Editing a nanobody against a DhaL domain-containing protein

The surface this nanobody covers is mostly helical, with a stretch of loop alongside, and it mixes charged and polar side chains with exposed hydrophobic ones. It belongs to a DhaL domain-containing protein from Streptomycetaceae, and the sequence here may represent a single domain.

Target sequence: MDDTTPLLTAVDRLADRLRALPQSRLRAGAAAEGLALARELSARAQRLEEPGTPPRIMPDAGLFVVADQVAVAGHDLVHALERAPGGSGGGRVAQGVTEAVALVVETAGRCGV

Starting nanobody: EVQLVESGGGLVQAGGSLRLFCAASGFTISDYSMAWLRQAPGKRREWVAYISDHGNAIYADSVRDRFTISRDNAKNTVSLQMNSLKPEDTAIYFCAAGPRRRAYNYTDEDGYDHWGQGTQVTVSS

The two are predicted to dock like this:
Amino acid sequence: MDDTTPLLTAVDRLADRLRALPQSRLRAGAAAEGLALARELSARAQRLEEPGTPPRIMPDAGLFVVADQVAVAGHDLVHALERAPGGSGGGRVAQGVTEAVALVVETAGRCGV
Amino acid sequence: EVQLVESGGGLVQAGGSLRLFCAASGFTISDYSMAWLRQAPGKRREWVAYISDHGNAIYADSVRDRFTISRDNAKNTVSLQMNSLKPEDTAIYFCAAGPRRRAYNYTDEDGYDHWGQGTQVTVSS
């Protein structure tokens, strides 16, 4: 089983930091960045679990929901990667983890967290 | 037969607490996302709380920090702890089950496959 722990850790850390942000920071851009990340993580999970079906778009449900959306989408992707076809032969799983971690870290930087 | 049965509703004073339960039979909730939605008199049904098959929760802003959704896969139940209740929380509360891929569309009631009959919560001032 490929190691998805770095992605899980990065997602949970970012979600916690977003939950701690005041409304002014969320409105100033952190919520938009977080939502964009949640949408990308969700799309990646959907592509793994339903290849051939266009990913559906996570809704904008308000500033204070975004941290939850990041956490749920990230965990969905972690579990999709753990269940990916090919099991231990999945160099693609390791690449998927690395790419997703990079997205999470980049988003944290854009949010100033 | 697939069923979701809500319980725990009732009359409570503003500021009080209630805990709602949802028991599933005929299917196993472990592979399902679960949600609570509510319908106040004269209003459309609105999403309240969502919990993924892995236990990650999303809450509507109106209930954030007051309500907690939980799942117990071993007992095949979902619950909603409702604290600091307000008169505007008065509604019929529905338990719903959807596919685990609901994170992209958790607010859309059309995507939930199974529904309970609802339990009334009335919050008096």

All structures and verdicts on binding here come from computation, with interfaces judged by a calculated score and nothing measured. Residues are numbered sequentially along each chain, without an antibody scheme.

At the start, the binder's CDR2 lies along the target helix from Asp68 to His79, while CDR3 reaches target Gln46, Glu49, Glu50, Arg56 and Pro59. Framework residues Asp61 and Arg64 rest against target Phe64. Each candidate is made from and compared with the working design, the best so far.

The first candidate puts methionine in place of Ser52 and threonine in place of His54, both in CDR2, and is about level by the score. Met52 gains contact with target Val72 and His75, but Thr54 lacks the histidine's hydrogen bond and packing with target His79. Gains and losses may cancel, and the starting nanobody remains the working design.

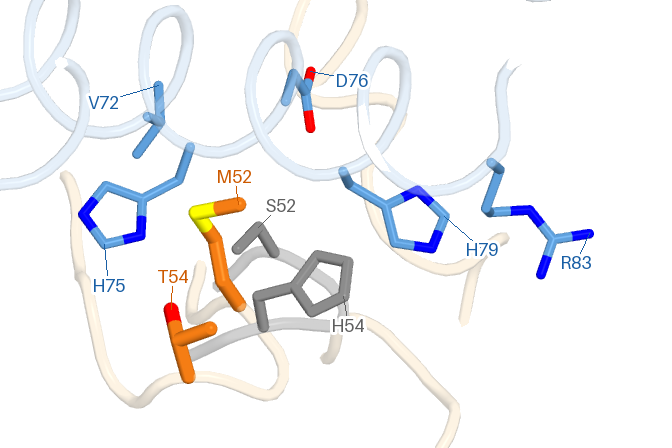
Methionine for Ser52 and threonine for His54, with old side chains gray, new ones orange, and target residues including Val72, His75 and His79 blue. Each close-up shows one of several predicted models, with close polar atoms joined by dashes; the text goes by what most predictions agree on, which may be fewer bonds.

Alanine in place of Asn56 in CDR2, with tryptophan in place of Tyr104 in CDR3, is far superior by the score. Ala56 still touches target Val72 and His75, though without the hydrogen bond to His75. Trp104 meets target Gln46 and Arg56 as tyrosine does, perhaps covering them better with its broader ring. Binder Arg100 and Arg101 also gain salt bridges to target Glu49 and Asp76, respectively. Neither edit can be credited alone, and both enter the working design.

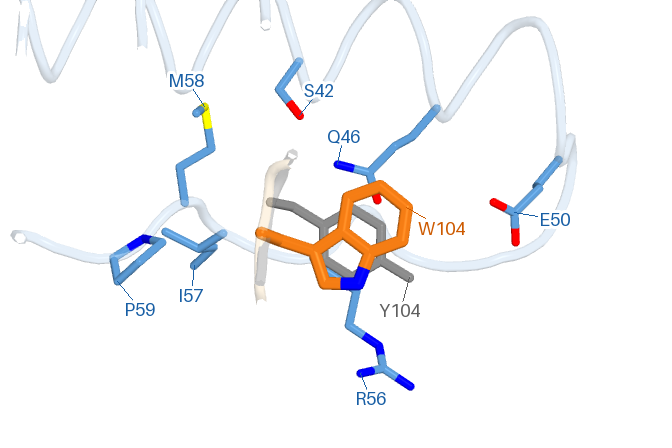
Tryptophan for Tyr104, near target Gln46, Arg56 and Met58.

With arginine in place of Ala56 and tyrosine in place of Trp104, the next candidate is far inferior by the score. The arginine forms a salt bridge to target Asp12 and a hydrogen bond to His75, while the tyrosine touches target Gln46, Arg56 and Met58. However, both recently gained CDR3 salt bridges disappear. That loss or the smaller ring may outweigh the new polar contacts.

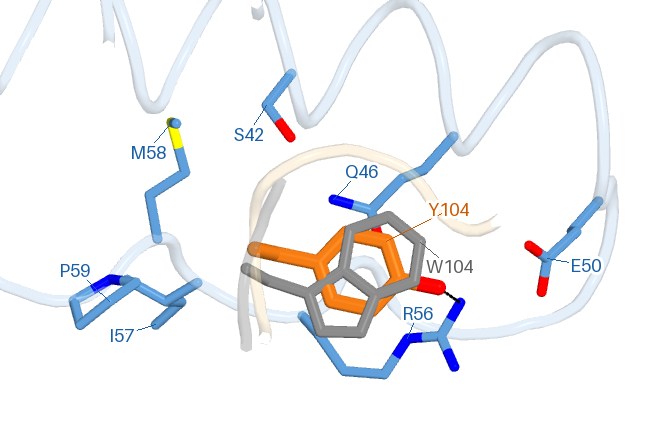
Tyrosine for Trp104, beside target Gln46, Arg56 and Met58.

Threonine in place of His54 and phenylalanine in place of Tyr106 in CDR3 make a candidate that is superior by the score. Phe106 gives up a hydrogen bond to target Gln69 but extends its packing from target Pro59 to Ala61, Val65 and Gln69. This largely nonpolar patch plausibly suits a ring without a hydroxyl. Thr54 touches target His75 as well as His79, though its own contribution is not isolated. Both edits are carried forward.

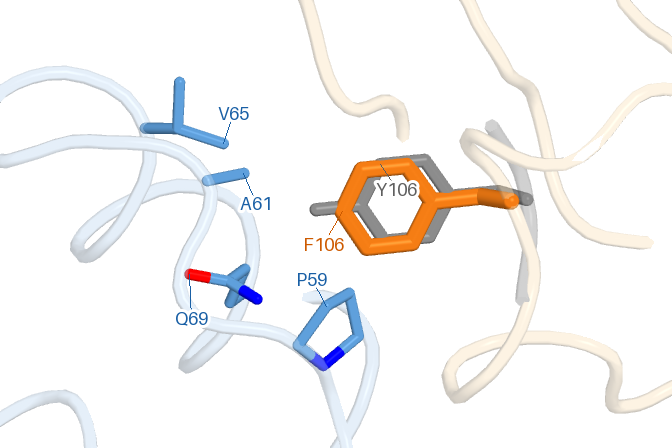
Phenylalanine for Tyr106, among target Pro59, Ala61, Val65 and Gln69.

Putting phenylalanine in place of Trp104 and alanine in place of Phe106 proves far inferior by the score. Phe104 keeps the tryptophan's target partners, currently Gln46, Arg56 and Met58, whereas Ala106 makes no lasting contact. Uncovering the patch around target Pro59 and Val65 is the likeliest cost.

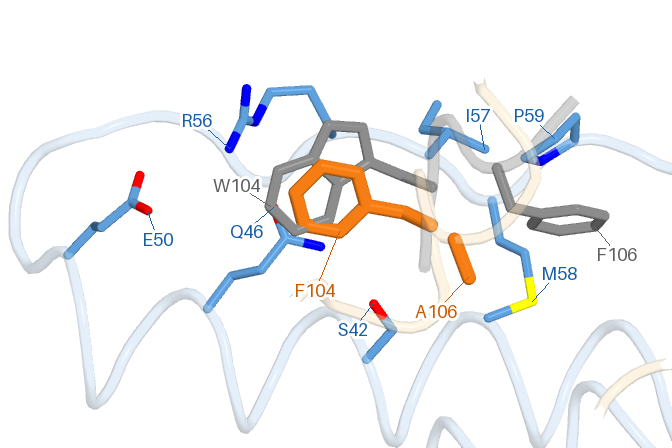
Phenylalanine for Trp104 and alanine for Phe106, with target Gln46, Arg56, Met58 and Pro59.

A candidate with threonine in place of Ala57 and leucine in place of Ile58, both in CDR2, is inferior by a wide margin. Position 57 still only grazes the target, and leucine retains isoleucine's contacts with target Asp68, Gln69 and Val72, so direct contacts explain little. The loop may shift, since binder Thr54 and Ala56 leave target His75 and binder Tyr59 loses its backbone hydrogen bond to target Asp68.

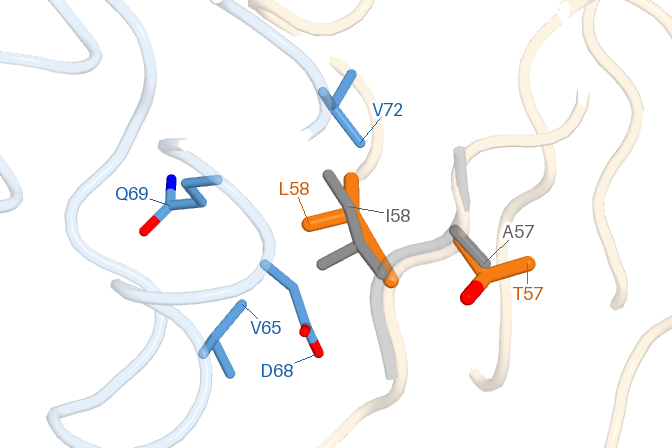
Leucine for Ile58 and threonine for Ala57, near target Asp68, Gln69 and Val72.

Arginine in place of Ala57, together with valine in place of Ala103 in CDR3, is inferior by the score. Valine turns glancing contacts with target Met58 and Val72 into packing, while Arg57 stays peripheral. Meanwhile binder Thr54, Ile58 and Trp104 lose target His75, Gln69 and Met58, respectively, suggesting that the added bulk displaces existing contacts.

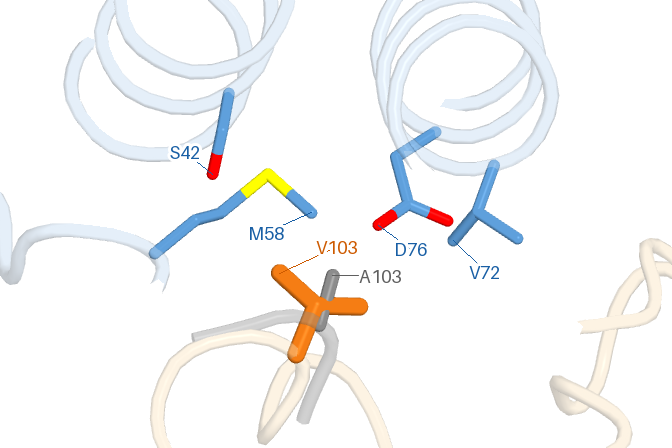
Valine for Ala103, near target Met58 and Val72.

Pairing arginine in place of Ala57 with threonine in place of Phe106 gives a far inferior result by the score. Arg57 again hardly reaches the target. Thr106 only brushes target Pro59 and loses Ala61, Val65 and Gln69, so it appears too short to stand in for the ring.

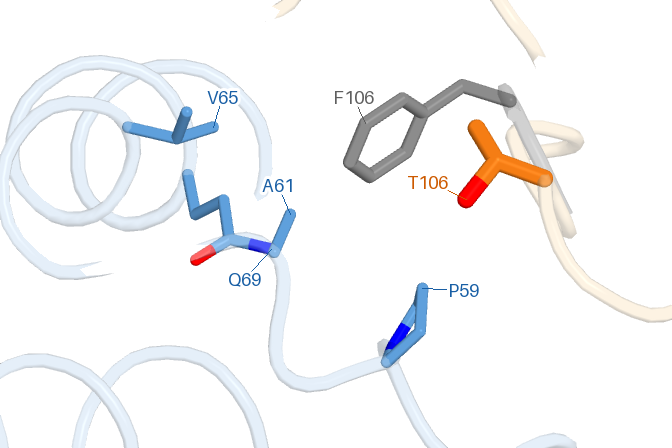
Threonine for Phe106, with target Pro59, Ala61, Val65 and Gln69.

Next come leucine in place of Thr54 and histidine in place of Ile58, and by the score the candidate is far inferior. Leu54 keeps target His79 but loses His75. His58 gains a hydrogen bond to target Asp68 while leaving Gln69, and the bond from the binder's Tyr59 backbone to Asp68 disappears. A polar ring may fit this helix less well than a branched aliphatic side chain.

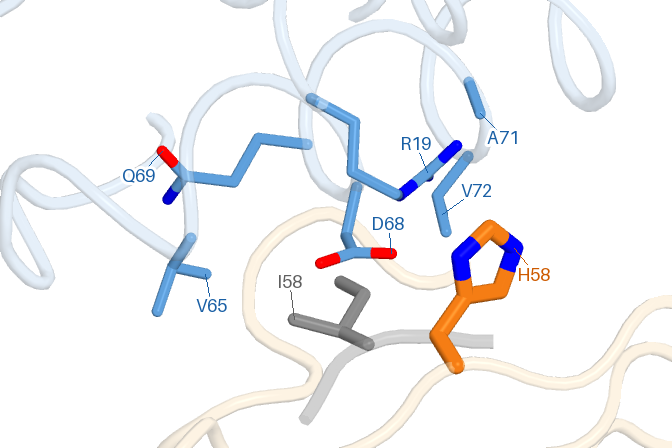
Histidine for Ile58, beside target Asp68, Gln69 and Val72.

Threonine in place of Ile58, with leucine in place of Arg101 in CDR3, is greatly inferior by the score. Thr58 hydrogen bonds to target Asp68 but no longer covers Gln69 or Val72. Leu101 lies against target Gln46, Glu49 and Asp76, yet cannot reproduce arginine's salt bridge to Glu49 or hydrogen bond to His79. Either the lost packing or an uncharged residue among acids could account for the result.

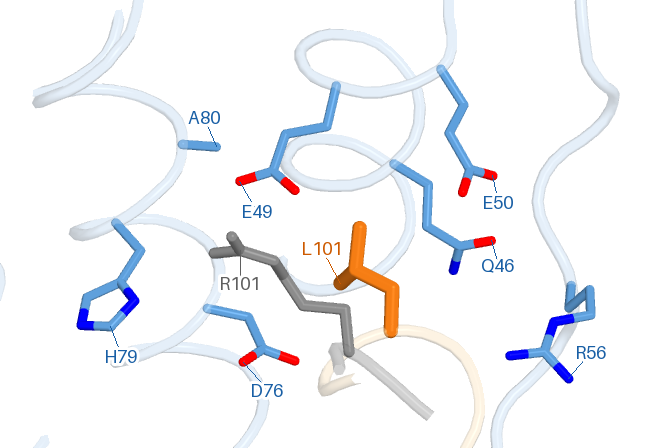
Leucine for Arg101, near target Gln46, Glu49, Asp76 and His79.

In CDR2, glycine in place of Ser52 and leucine in place of Ala57 leave the candidate far inferior by the score. Gly52 loses serine's faint contacts with target Val72 and Asp76, and Leu57 remains marginal. Such small changes do not explain so large a drop, although binder Ile58 also loses target Gln69 and binder Arg101 its hydrogen bond to target His79.

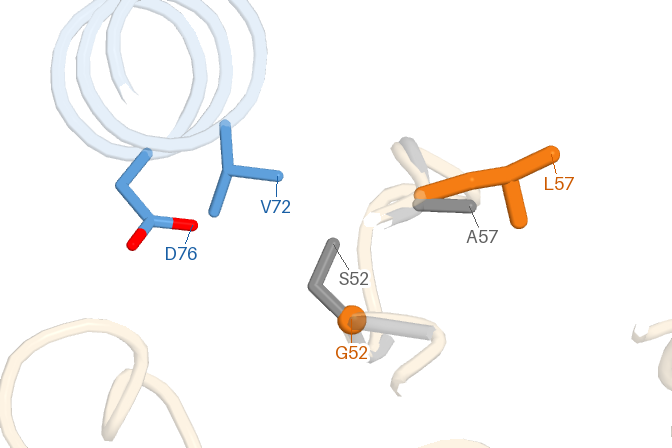
Leucine for Ala57 and glycine for Ser52, with target Val72 and Asp76.

The candidate carrying lysine in place of Ser52 and isoleucine in place of Thr54 is far inferior by the score. Lys52 reaches target Val72 and forms a salt bridge with Asp76, while Ile54 keeps target His75 but loses His79. The new charge pair may not repay that loss and the cost of partly burying a lysine.

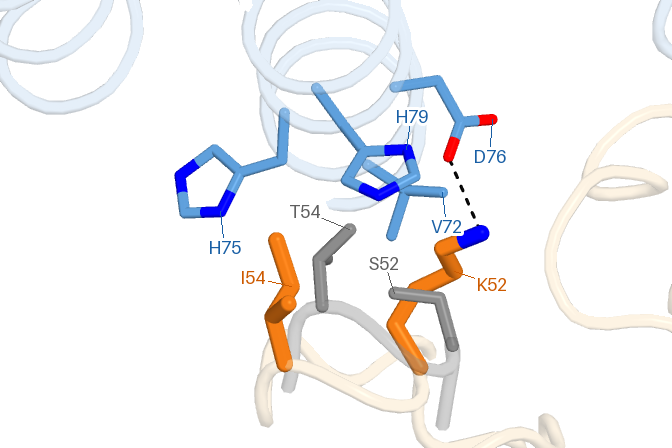
Isoleucine for Thr54 and lysine for Ser52, near target Val72, His75, Asp76 and His79.

With methionine in place of Tyr59 in CDR2 and leucine in place of Phe106, the result is far inferior by the score. Met59 lacks the backbone hydrogen bond to target Asp68, and Leu106 retains only target Pro59 from the ring's patch. Hydrophobicity alone seems insufficient at 106, though either edit could contribute.

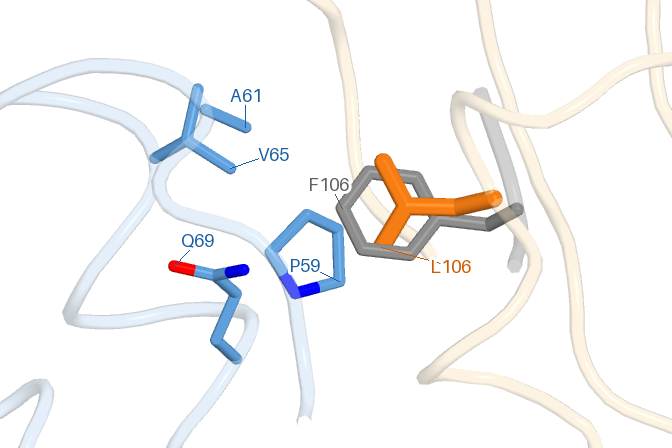
Leucine for Phe106, with target Pro59, Ala61, Val65 and Gln69.

Serine in place of Asp53 and glycine in place of Ala56, both in CDR2, are together far inferior by the score. Ser53 removes a negative charge near target Asp76, which now pairs with binder Arg101. That ought to help, but Gly56 loses alanine's packing against target Val72 and His75, and binder Thr54 also leaves His75. The missing methyl group or a looser loop may outweigh the electrostatic relief.

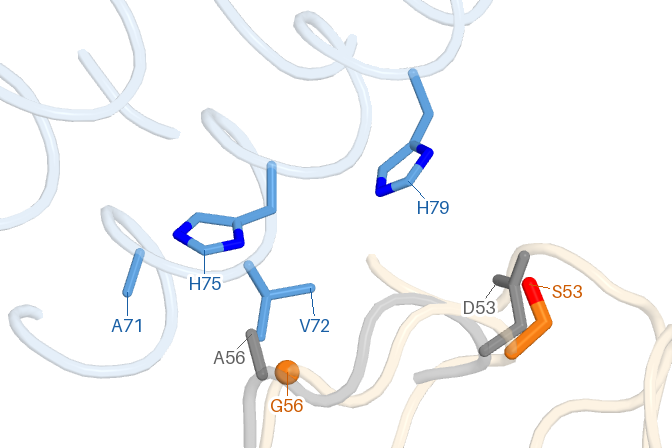
Glycine for Ala56 and serine for Asp53, near target Val72, His75 and His79.

Asparagine in place of Asp31 in CDR1 and glycine in place of Arg100 in CDR3 yield a candidate superior by the score. Neither new residue makes lasting contact with the target. Removing Arg100 takes a positive charge away from target Arg83, which plausibly eases repulsion, although the edits are not tested separately. Binder Arg101 gains a salt bridge to target Asp76, binder Tyr50 meets target Val72, and binder Ala103 takes over from Trp104 against target Met58. Both edits join the working design.

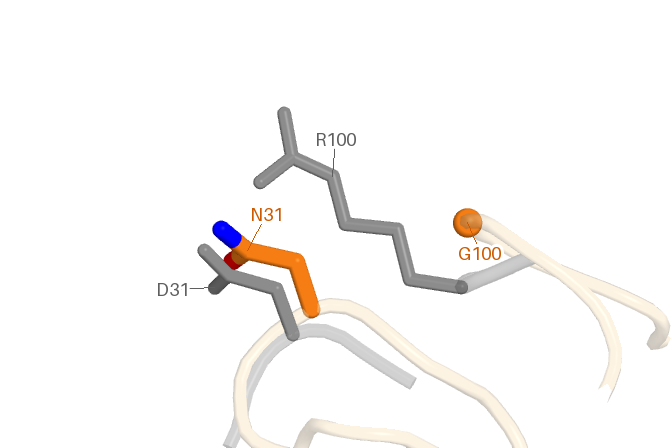
Glycine for Arg100 and asparagine for Asp31, with no target residue near enough to draw.

Combining lysine in place of Ser52 with leucine in place of Ile58 is far inferior by the score. Lys52 again pairs with target Asp76, but Leu58 holds only target Asp68, losing Gln69 and Val72. Binder Tyr50 and Thr54 also lose packing, so the salt bridge seems poor compensation for a disturbed CDR2.

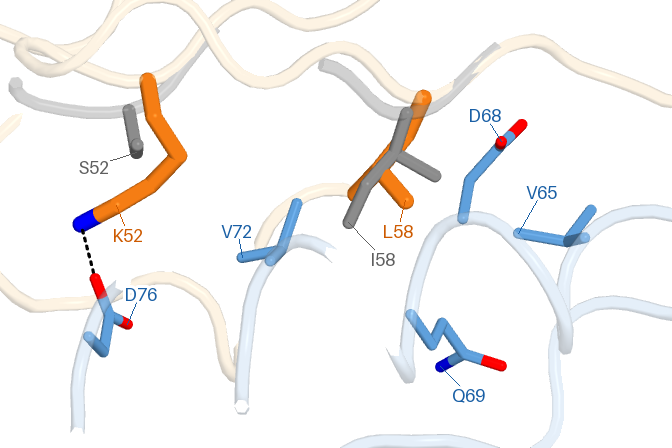
Leucine for Ile58 and lysine for Ser52, near target Asp68, Gln69, Val72 and Asp76.

Leucine in place of Ile58 and tyrosine in place of Trp104 produce a far inferior candidate by the score. Both keep their predecessors' partners, and Tyr104 adds target Met58 and a hydrogen bond to target Arg56. The cost may be indirect, as binder Thr54 leaves target His75 and the binder's Tyr59 backbone loses its bond to target Asp68.

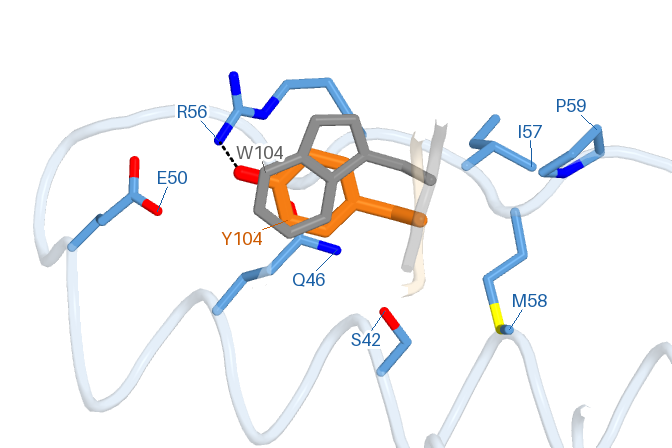
Tyrosine for Trp104, with target Gln46, Arg56 and Met58.

The best design overall is therefore the working design carrying Asn31, Thr54, Ala56, Gly100, Trp104 and Phe106. It is far superior to the start by the score, and its interface is predicted with confidence.

Final nanobody: EVQLVESGGGLVQAGGSLRLFCAASGFTISNYSMAWLRQAPGKRREWVAYISDTGAAIYADSVRDRFTISRDNAKNTVSLQMNSLKPEDTAIYFCAAGPGRRAWNFTDEDGYDHWGQGTQVTVSS

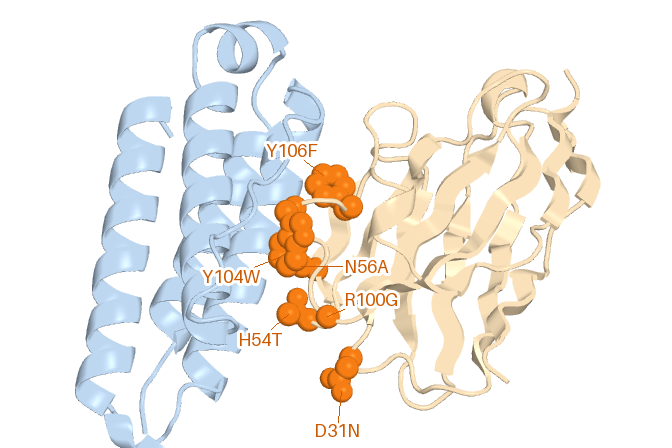
The whole final complex, with the target pale blue, the binder pale orange, and side chains that differ from the start as orange spheres.

Against this target, the predictions favor compact CDR2 side chains fitted along the helix: Thr54 at target His75 and His79, Ala56 at target Val72 and His75, and Ile58 across target Asp68, Gln69 and Val72. The best model also keeps the binder's Tyr59 backbone bonded to target Asp68 and its framework against target Phe64. In CDR3, the predictions favor a broad aromatic at 104 against target Gln46 and Arg56, phenylalanine at 106 on the patch around target Pro59 and Ala61, and arginine at 101 between target Glu49 and Asp76, with no positive charge at 100 near target Arg83.

They disfavor candidates that replace Ile58, even with leucine, remove the ring at 106, shrink the ring at 104, or enlarge Ala57. Because the edits come in pairs, these preferences remain inferences, but new hydrogen bonds and salt bridges repeatedly fail to improve predicted binding when CDR2 packing is lost alongside them.